The binder covers a surface of β-strands and adjoining loops on a fascin domain-containing protein from Catellatospora. This surface offers backbone groups for hydrogen bonding, along with aromatic and aliphatic side chains for packing.

Target sequence: MDPFAILQTGVGGGTWLAAGTNRDLTIHNRSGHAIFVALCSGGDSYSAGWAFIPDGGGRAVAIAATGSGEVCLFARTADGRWSFGGSEKFYVAQPWGDSVQQGSTFRIKNARTQRPSLLAGAGELRVVGGVAITMTRDTYFQVT

Starting minibinder, 64 residues: MRILFRNGLDVAGREVVLSADIDFDASGEPTIRARFRGATPAEERRLRRAFIRQVRNNLGYRRN

Co-folded model of the target and the binder:
């Protein structure tokens, strides 16, 4: 299952999910570690994850265009020893304990507010800091 | 850790392509090399300052 499908379509509620011209966010992982990625839309926001990207792998995600075109990205290594993000807070769902496993998924509505709603998946709601990427055009991101 | 980042920006009705290489040392301190293809010198100075501030304030690499 592609956890980011909700970010690509106008089905499932929210302005961020409305149909429009999509922009590709390409993520390549060359870090030497498997990583898990969570993404959050701007506005009345949805977050989704976890996308597993093995070392040497990659993923392209179509992001529906919105007024701002903003998406927030948080990544962590599979073992949890390293993370990458920024100052833009949003909720994720982490499985109980400190690890995220391949196949762990979530979809959260209102993930950038004080009242997030878990729509699918499981785990403890936690706040992470994401990096805001303004996607007026396609964006490429590689971790090495 | 090193991040390679490429993003198209709309500036004064034109496309400016930001290409960046951000290398984080063990303490998390970034070294930033960025290019702004298609920007005027004044635009590049403004965009560079904003981008460096964004990286330092809004991007983090952490050992947990």
């Amino acid at each position: 299952m592609d956890p980011f499908a909700i970010l690509q379509t106008g089905v499932g509620g929210g302005t961020w999910l409305a149909a429009g011209t999509n922009r590709d966010l390409t993520i390549h992982n060359r870090s030497g570690h498997a990583i898990f990625v969570a993404l959050c839309s701007g506005g009345d926001s949805y977050s989704a994850g976890w996308a597993f990207i093995p070392d040497g792998g990659g993923r392209a995600v179509a992001i529906a265009a919105t007024g701002s075109g903003e998406v927030c990205l948080f990544a962590r290594t599979a073992d949890g020893r390293w993370s990458f993000g920024g100052s833009e807070k949003f909720y994720v769902a982490q499985p109980w304990g400190d690890s995220v496993q391949q196949g762990s998924t979530f979809r959260i509505k209102n993930a950038r507010t004080q009242r997030p709603s878990l729509l699918a998946g499981a785990g403890e709601l936690r706040v992470v800091g994401g990096v805001a990427i303004t996607m007026t055009r396609d964006t490429y991101f590689q971790v090495t | 850790m090193r991040i390679l980042f490429r993003n198209g920006l709309d500036v004064a009705g034109r496309e400016v392509v930001l290409s960046a290489d951000i290398d984080f040392d063990a303490s998390g301190e970034p070294t930033i090399r960025a290019r702004f293809r298609g920007a005027t010198p004044a635009e590049e100075r403004r965009l560079r300052r904003a981008f460096i501030r964004q990286v330092r304030n809004n991007l983090g690499y952490r050992r947990n």

Every structure and every gain, loss or tie described here is computed rather than measured. Each variant carries replacements in the binder and is compared with the current lead, initially the starting design.

## Variant 1

L4V and F5V shorten neighbours in the binder's first strand. Leu4 pairs its backbone with target Gln142 and lies against it, while Phe5 touches target Ile133 and Thr139. Predicted affinity falls, and no reliable binding arrangement emerges. Valine suits strands, but may lack the reach needed at one or both positions.

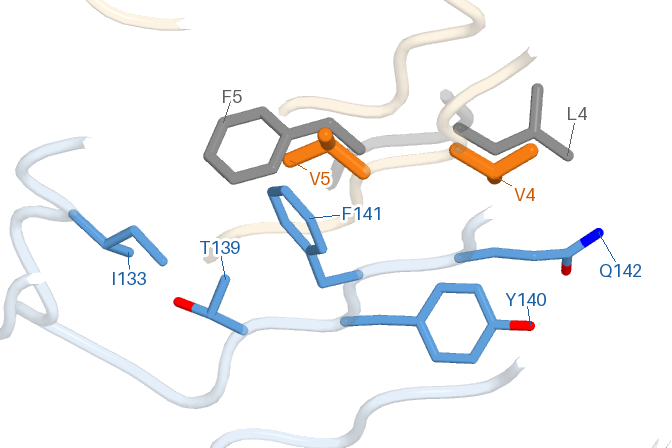
L4V and F5V near target Ile133, Thr139 and Gln142, with old side chains gray, new ones orange and target residues blue. Throughout, dashed lines are the polar contacts of just the one model drawn; only those that persist from model to model count as bonds in the text.

## Variant 2

G8S alters a glycine whose backbone bonds to target Thr136, and Q54M replaces a helix residue that bonds to the backbone of target Ala132. The pair underperforms in silico, with its placement uncertain. Methionine cannot supply glutamine's hydrogen bond, and serine may restrict a backbone shape that glycine allows.

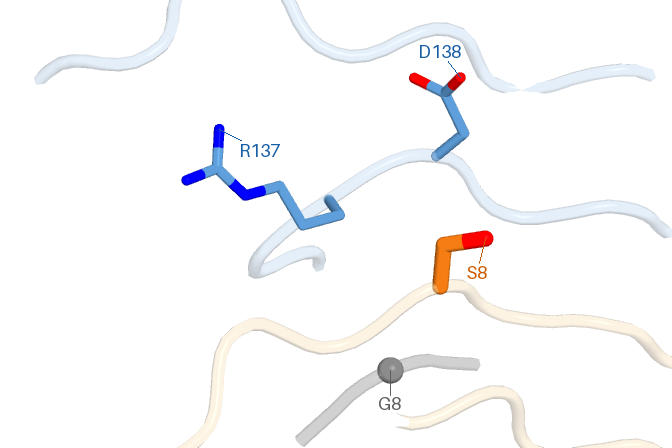
G8S beside target Arg137 and Asp138.

## Variant 3

L4F, E15D and R62A change residues that respectively contact target Gln142, form a salt bridge with target Arg137 and pair with the backbone of target Ser83. The modelled interface deteriorates and becomes poorly defined. The shorter aspartate may reach the arginine less easily, although any of the replacements could contribute.

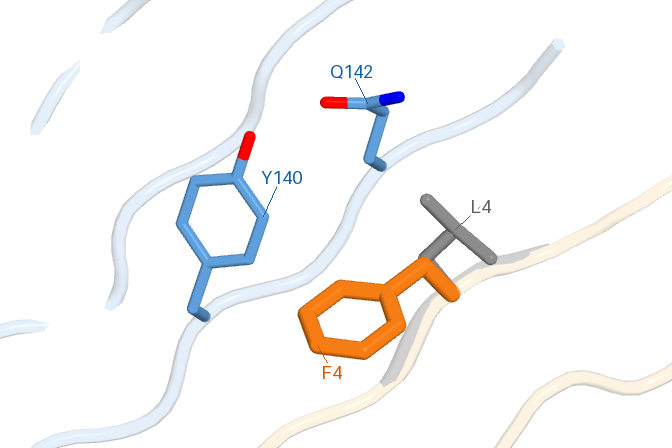
L4F near target Tyr140 and Gln142.

## Variant 4

G8L, D21I and Y61K come together. Binder Gly8 bonds to target Thr136, Asp21 has no lasting target contact, and Tyr61 rests against target Trp82. Predicted affinity falls sharply, leaving no dependable model of the complex. Crowding at position 8 and lost aromatic packing at position 61 are plausible causes.

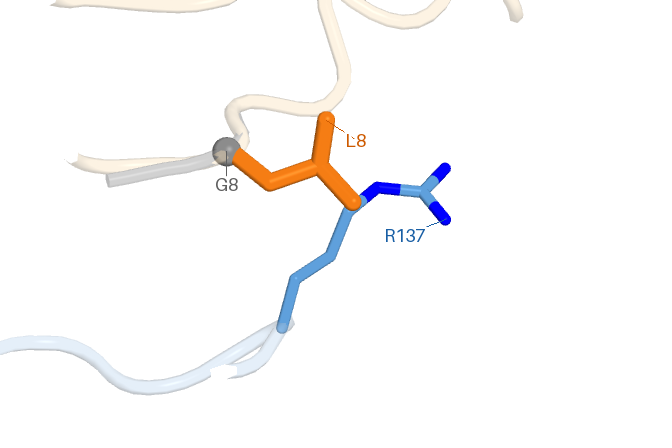
G8L near target Arg137, with the variant overlaid on the earlier design's pose.

## Variant 5

R6L replaces a strand residue that pairs with and lies against target Tyr140, while Y61F removes the hydroxyl from the ring touching target Trp82. This variant underperforms in silico. Its contacts cannot be assigned reliably, so the loss remains unexplained.

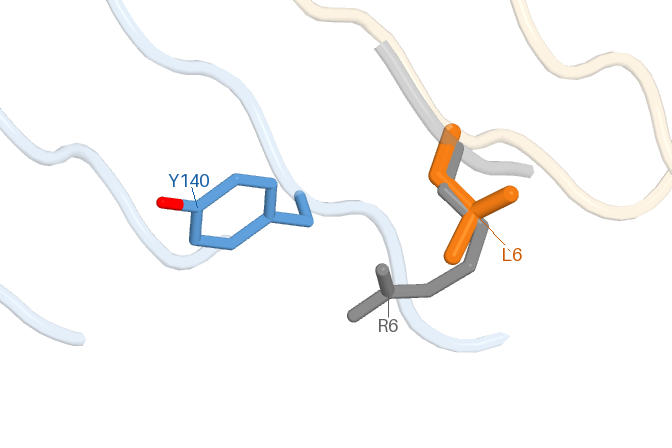
R6L beside target Tyr140.

## Variant 6

Y61W, R63E and N64A remodel the binder's tail, where Tyr61 and Arg63 touch target Trp82 and Asn64 bonds to the backbones of target Gly80 and Arg81. Predicted affinity falls, and the binding geometry is unresolved. Tryptophan may fit poorly, or the missing asparagine side-chain bond may matter.

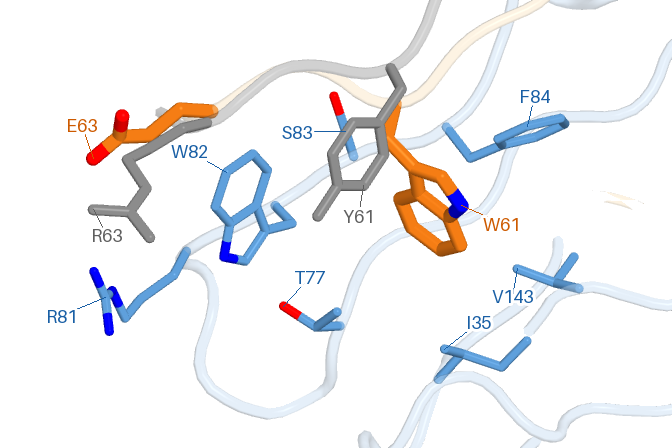
Y61W and R63E around target Arg81, Trp82 and Phe84.

## Variant 7

I3V and F24I trim two binder residues that meet target Phe84; Ile3 also reaches target Phe141 and Val143. The modelled interface deteriorates, with no trustworthy placement. Smaller side chains probably cover this hydrophobic patch less completely.

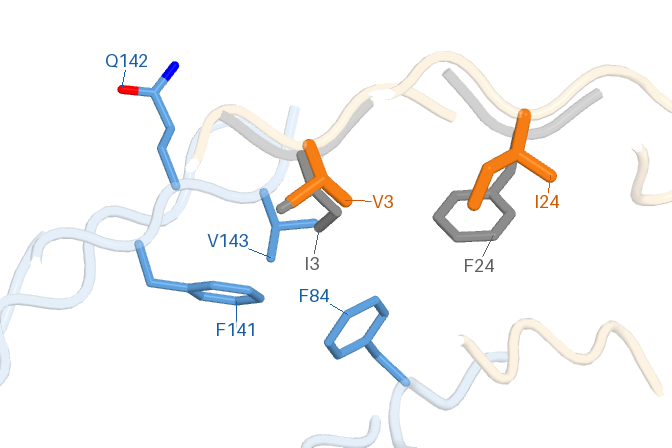
I3V and F24I near target Phe84, Phe141 and Val143.

## Variant 8

I3S and L59Q put polar groups in place of side chains touching target Phe84 and its hydrophobic neighbours. N64F replaces the residue bonded to target Gly80 and Arg81. The variant underperforms heavily in silico and cannot be positioned with confidence. Burying polar groups without partners is costly, which may explain part of the loss.

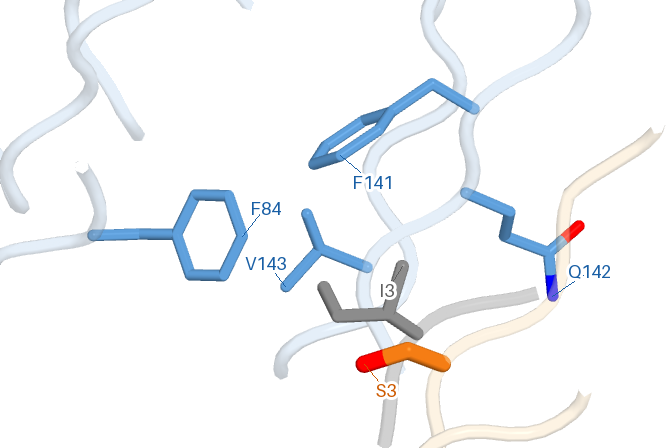
I3S near target Phe84, Phe141 and Val143, with the variant overlaid on the earlier design's pose.

## Variant 9

D21I changes a second-strand residue without a steady target partner, and G60S changes a loop residue paired with the backbone of target Gly85. Predicted affinity rises sharply, and this variant becomes the current lead.

Binder Ser60 keeps the backbone bond, while Ile21 still makes no lasting contact. Target Trp82 gains packing from binder Met1 and loses it from binder Arg63. These contacts hardly explain so large a gain. Isoleucine may stabilize its strand, or serine may restrain the loop. D21I also occurs in variant 4, so it does not guarantee improvement.

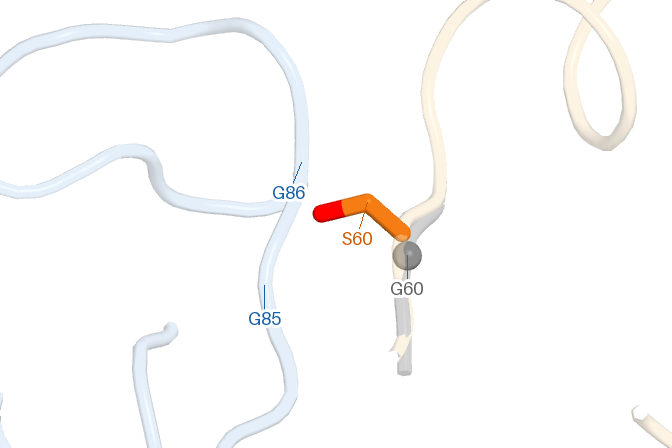
G60S beside target Gly85 and Gly86.

## Variant 10

G8N, N58Y and Y61I replace the binder's partners for target Thr136, Ser87 and Trp82, respectively. The modelled interface deteriorates severely, and no clear arrangement remains. Tyrosine may be unable to reproduce the short hydrogen bond from binder Asn58, while isoleucine removes the ring at position 61.

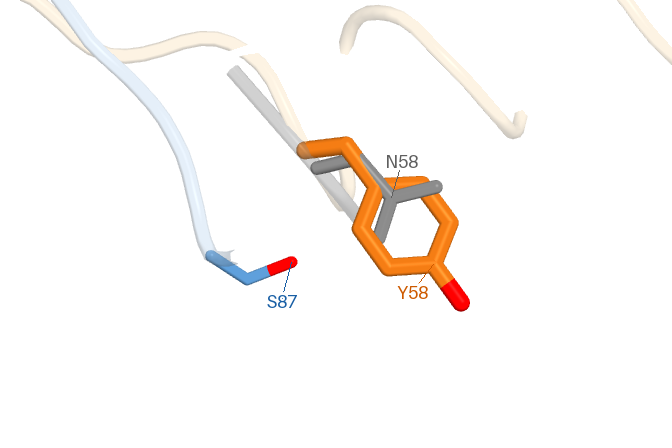
N58Y beside target Ser87.

## Variant 11

A34V, L59W and R63E are combined. In the binder, Ala34 has no steady target contact, loop residue Leu59 touches target Phe84 and Val131, and Arg63 now only grazes target Arg81 and Trp82. The variant outperforms the current lead in silico, and all three replacements carry forward.

Binder Trp59 retains leucine's partners and also reaches target Phe141, suggesting that its broad ring fills the hydrophobic patch better. Val34 and Glu63 add no contacts, though their contributions are not isolated. Elsewhere, binder Phe5 gains target Phe141, binder Gly8 pairs with target Asp138, and binder Glu15 loses its salt bridge to target Arg137.

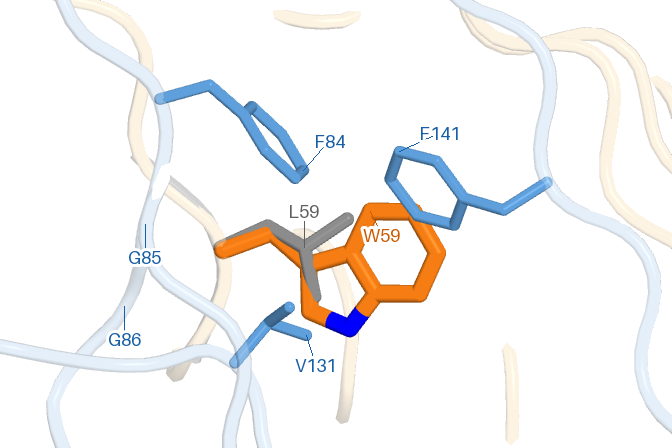
L59W among target Phe84, Val131 and Phe141.

## Variant 12

S60A and N64L remove polar side chains from residues bonded to target Gly85 and to target Gly80 and Arg81, respectively. Predicted affinity is about level, so the current lead stays. Both backbone pairings persist, and binder Leu64 trades the bond to Gly80 for packing on those two loop residues, Gly80 and Arg81. The hydroxyl at position 60 appears dispensable.

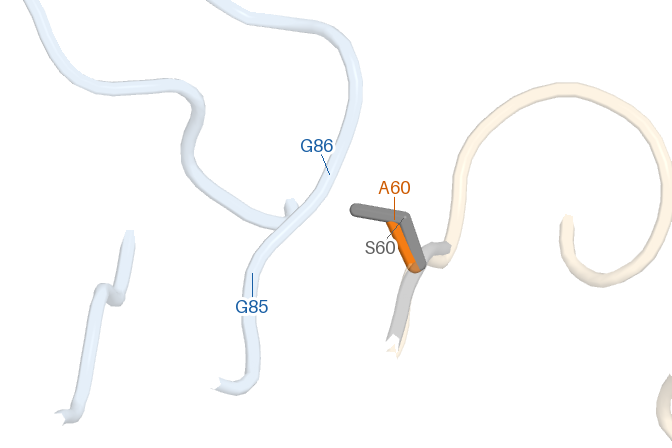
S60A beside target Gly85 and Gly86.

## Variant 13

R6K conserves the charge beside target Tyr140, whereas E15K reverses the charge beside target Arg137. The variant roughly ties in silico and is not retained. Binder Lys6 keeps the backbone pairing but loses the packing, and Lys15 still touches the arginine. A negative charge at position 15 seems unnecessary in this lead.

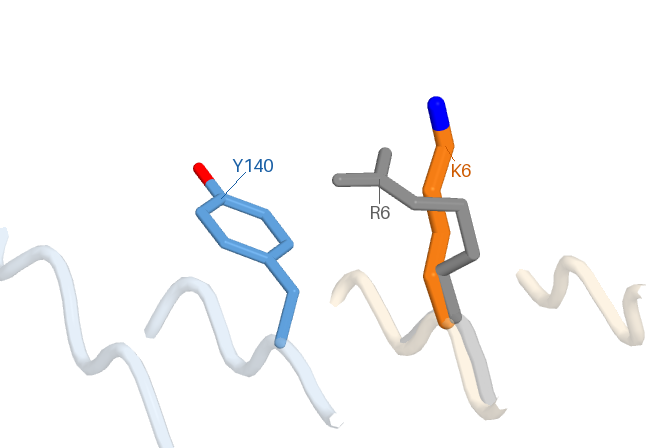
R6K beside target Tyr140.

## Variant 14

M1N replaces a side chain touching target Trp82, Phe84 and Val143, and R6I changes the partner of target Tyr140. Predicted affinity falls steeply. Binder Ile6 preserves its contacts, but Asn1 only brushes target Thr144. The binder shifts, its Phe24 leaving target Phe84 and its Asn64 losing the bond to target Gly80. Loss of methionine's hydrophobic packing is the likelier cause.

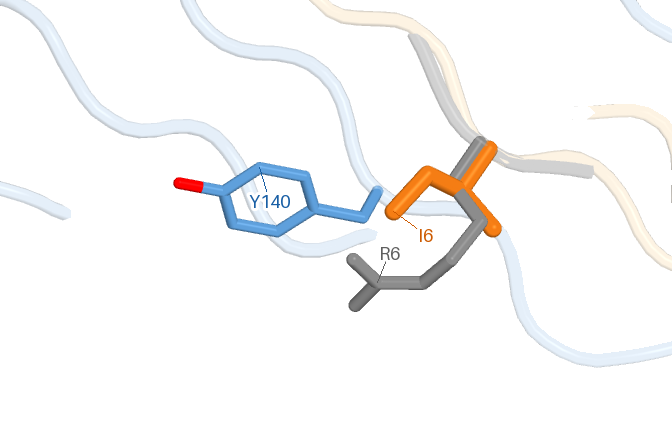
R6I beside target Tyr140.

## Variant 15

F24L, Y61T and R62D alter the binder's partners for target Phe84, Trp82 and Ser83, respectively. The modelled interface deteriorates greatly. Binder Leu24 still meets its partner, but Thr61 loses the tryptophan contact and Asp62 loses the backbone pairing. The damage therefore seems concentrated in the binder's last strand.

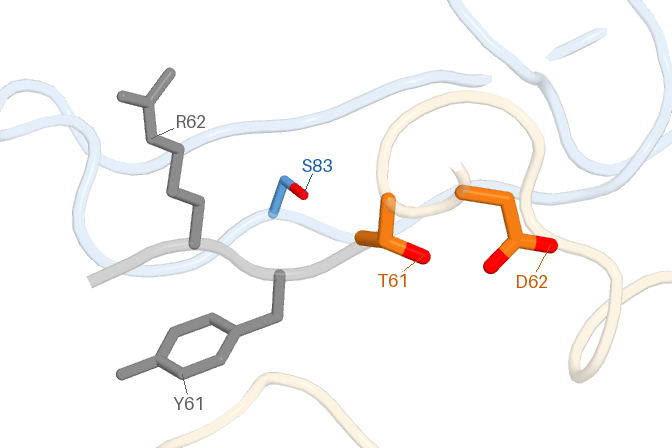
R62D and Y61T near target Ser83, with the old binder overlaid on the new pose.

## Variant 16

N57W enlarges a helix residue that skims target Ser87, and S60M enlarges the loop residue paired with target Gly85. In silico, the pair underperforms by a wide margin and has no reliable placement. Glycine, serine and alanine all support pairing at position 60, so methionine may be too bulky, although the tryptophan could also interfere.

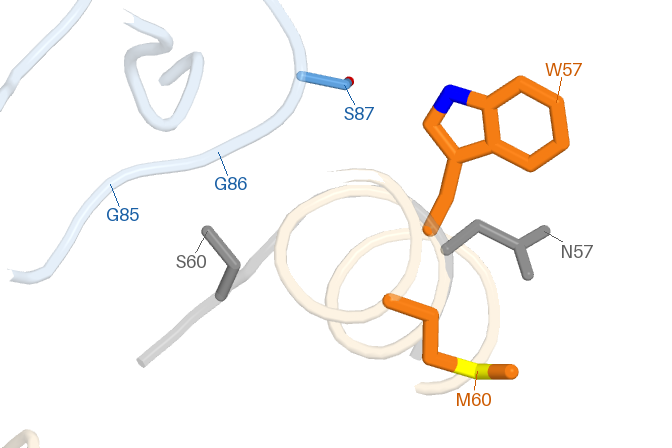
N57W and S60M near target Gly85, Gly86 and Ser87, with the variant overlaid on the earlier design's pose.

## Variant 17

R2H changes the residue paired with target Thr144, while F5I removes a ring touching target Ile133, Thr139 and Phe141. Predicted affinity falls. Binder His2 keeps the pairing and adds packing, but Ile5 no longer reaches target Ile133, and binder Met1 loses target Phe84. Reduced hydrophobic coverage may outweigh new contacts from binder Asp10 and Asn58.

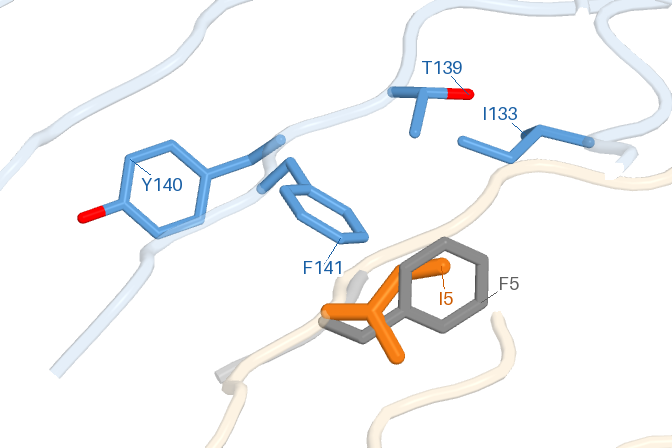
F5I among target Ile133, Thr139 and Phe141.

## Variant 18

L4M changes the strand residue against target Gln142, and F24A removes a ring against target Phe84. A large fall in predicted affinity follows. Binder Met4 preserves leucine's contacts, whereas Ala24 makes no steady contact. Lost coverage of the target's phenylalanine is the probable explanation.

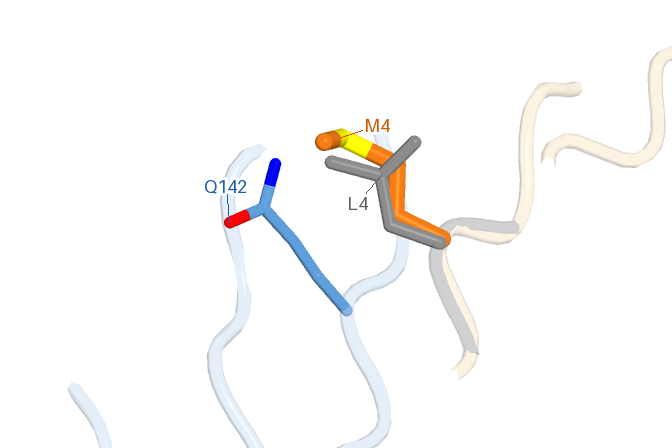
L4M beside target Gln142.

## Variant 19

I3V shortens a side chain touching target Phe84, Phe141 and Val143, while N7Q lengthens one bonded to target Thr134 and Thr139. Predicted affinity is essentially unchanged, and the current lead stays.

Binder Val3 retains only the Phe84 contact, while Gln7 keeps both bonds and adds packing on target Thr139. Binder Met1, Phe5 and Gly8 lose contact with target Val143, Ile133 and Thr136, respectively. Valine may be tolerated here, or glutamine may compensate; variant 7 tests it with a different partner and lead.

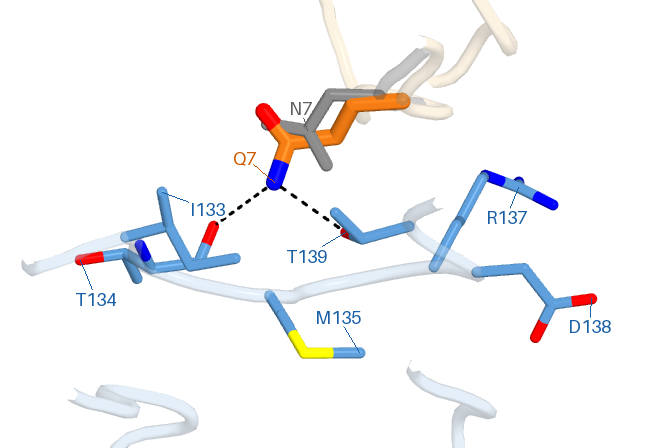
N7Q near target Ile133, Thr134 and Thr139.

## What the target wants

The best design is variant 11, which carries D21I, A34V, L59W, G60S and R63E. It far outperforms the start in silico, and its interface is predicted with confidence.

Final sequence: MRILFRNGLDVAGREVVLSAIIDFDASGEPTIRVRFRGATPAEERRLRRAFIRQVRNNWSYREN

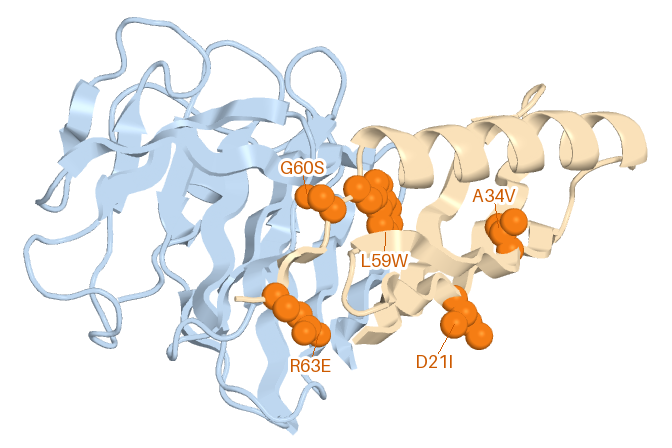
The final complex, with the target pale blue, the binder pale orange and side chains that differ from the start as orange spheres.

The predictions favor a binder that pairs backbones along two stretches. Binder positions 2, 4 and 6 meet target Thr144, Gln142 and Tyr140, while positions 60, 62 and 64 meet target Gly85, Ser83 and Arg81. Between them, the favored side chains are hydrophobic: binder Met1, Ile3, Phe24 and Trp59 surround target Phe84, binder Phe5 spans target Ile133 and Phe141, and binder Tyr61 covers target Trp82.

At the margins, the models support keeping binder Gly8, amide side chains at positions 7, 54 and 58, and a small serine or alanine at position 60. Lysines at positions 6 and 15 and leucine at position 64 appear tolerated. The predictions disfavor polar or much smaller residues in the hydrophobic cluster, replacement of binder Tyr61, and added bulk at positions 57 and 60 together. Because every variant combines replacements, these preferences for individual positions remain inferences.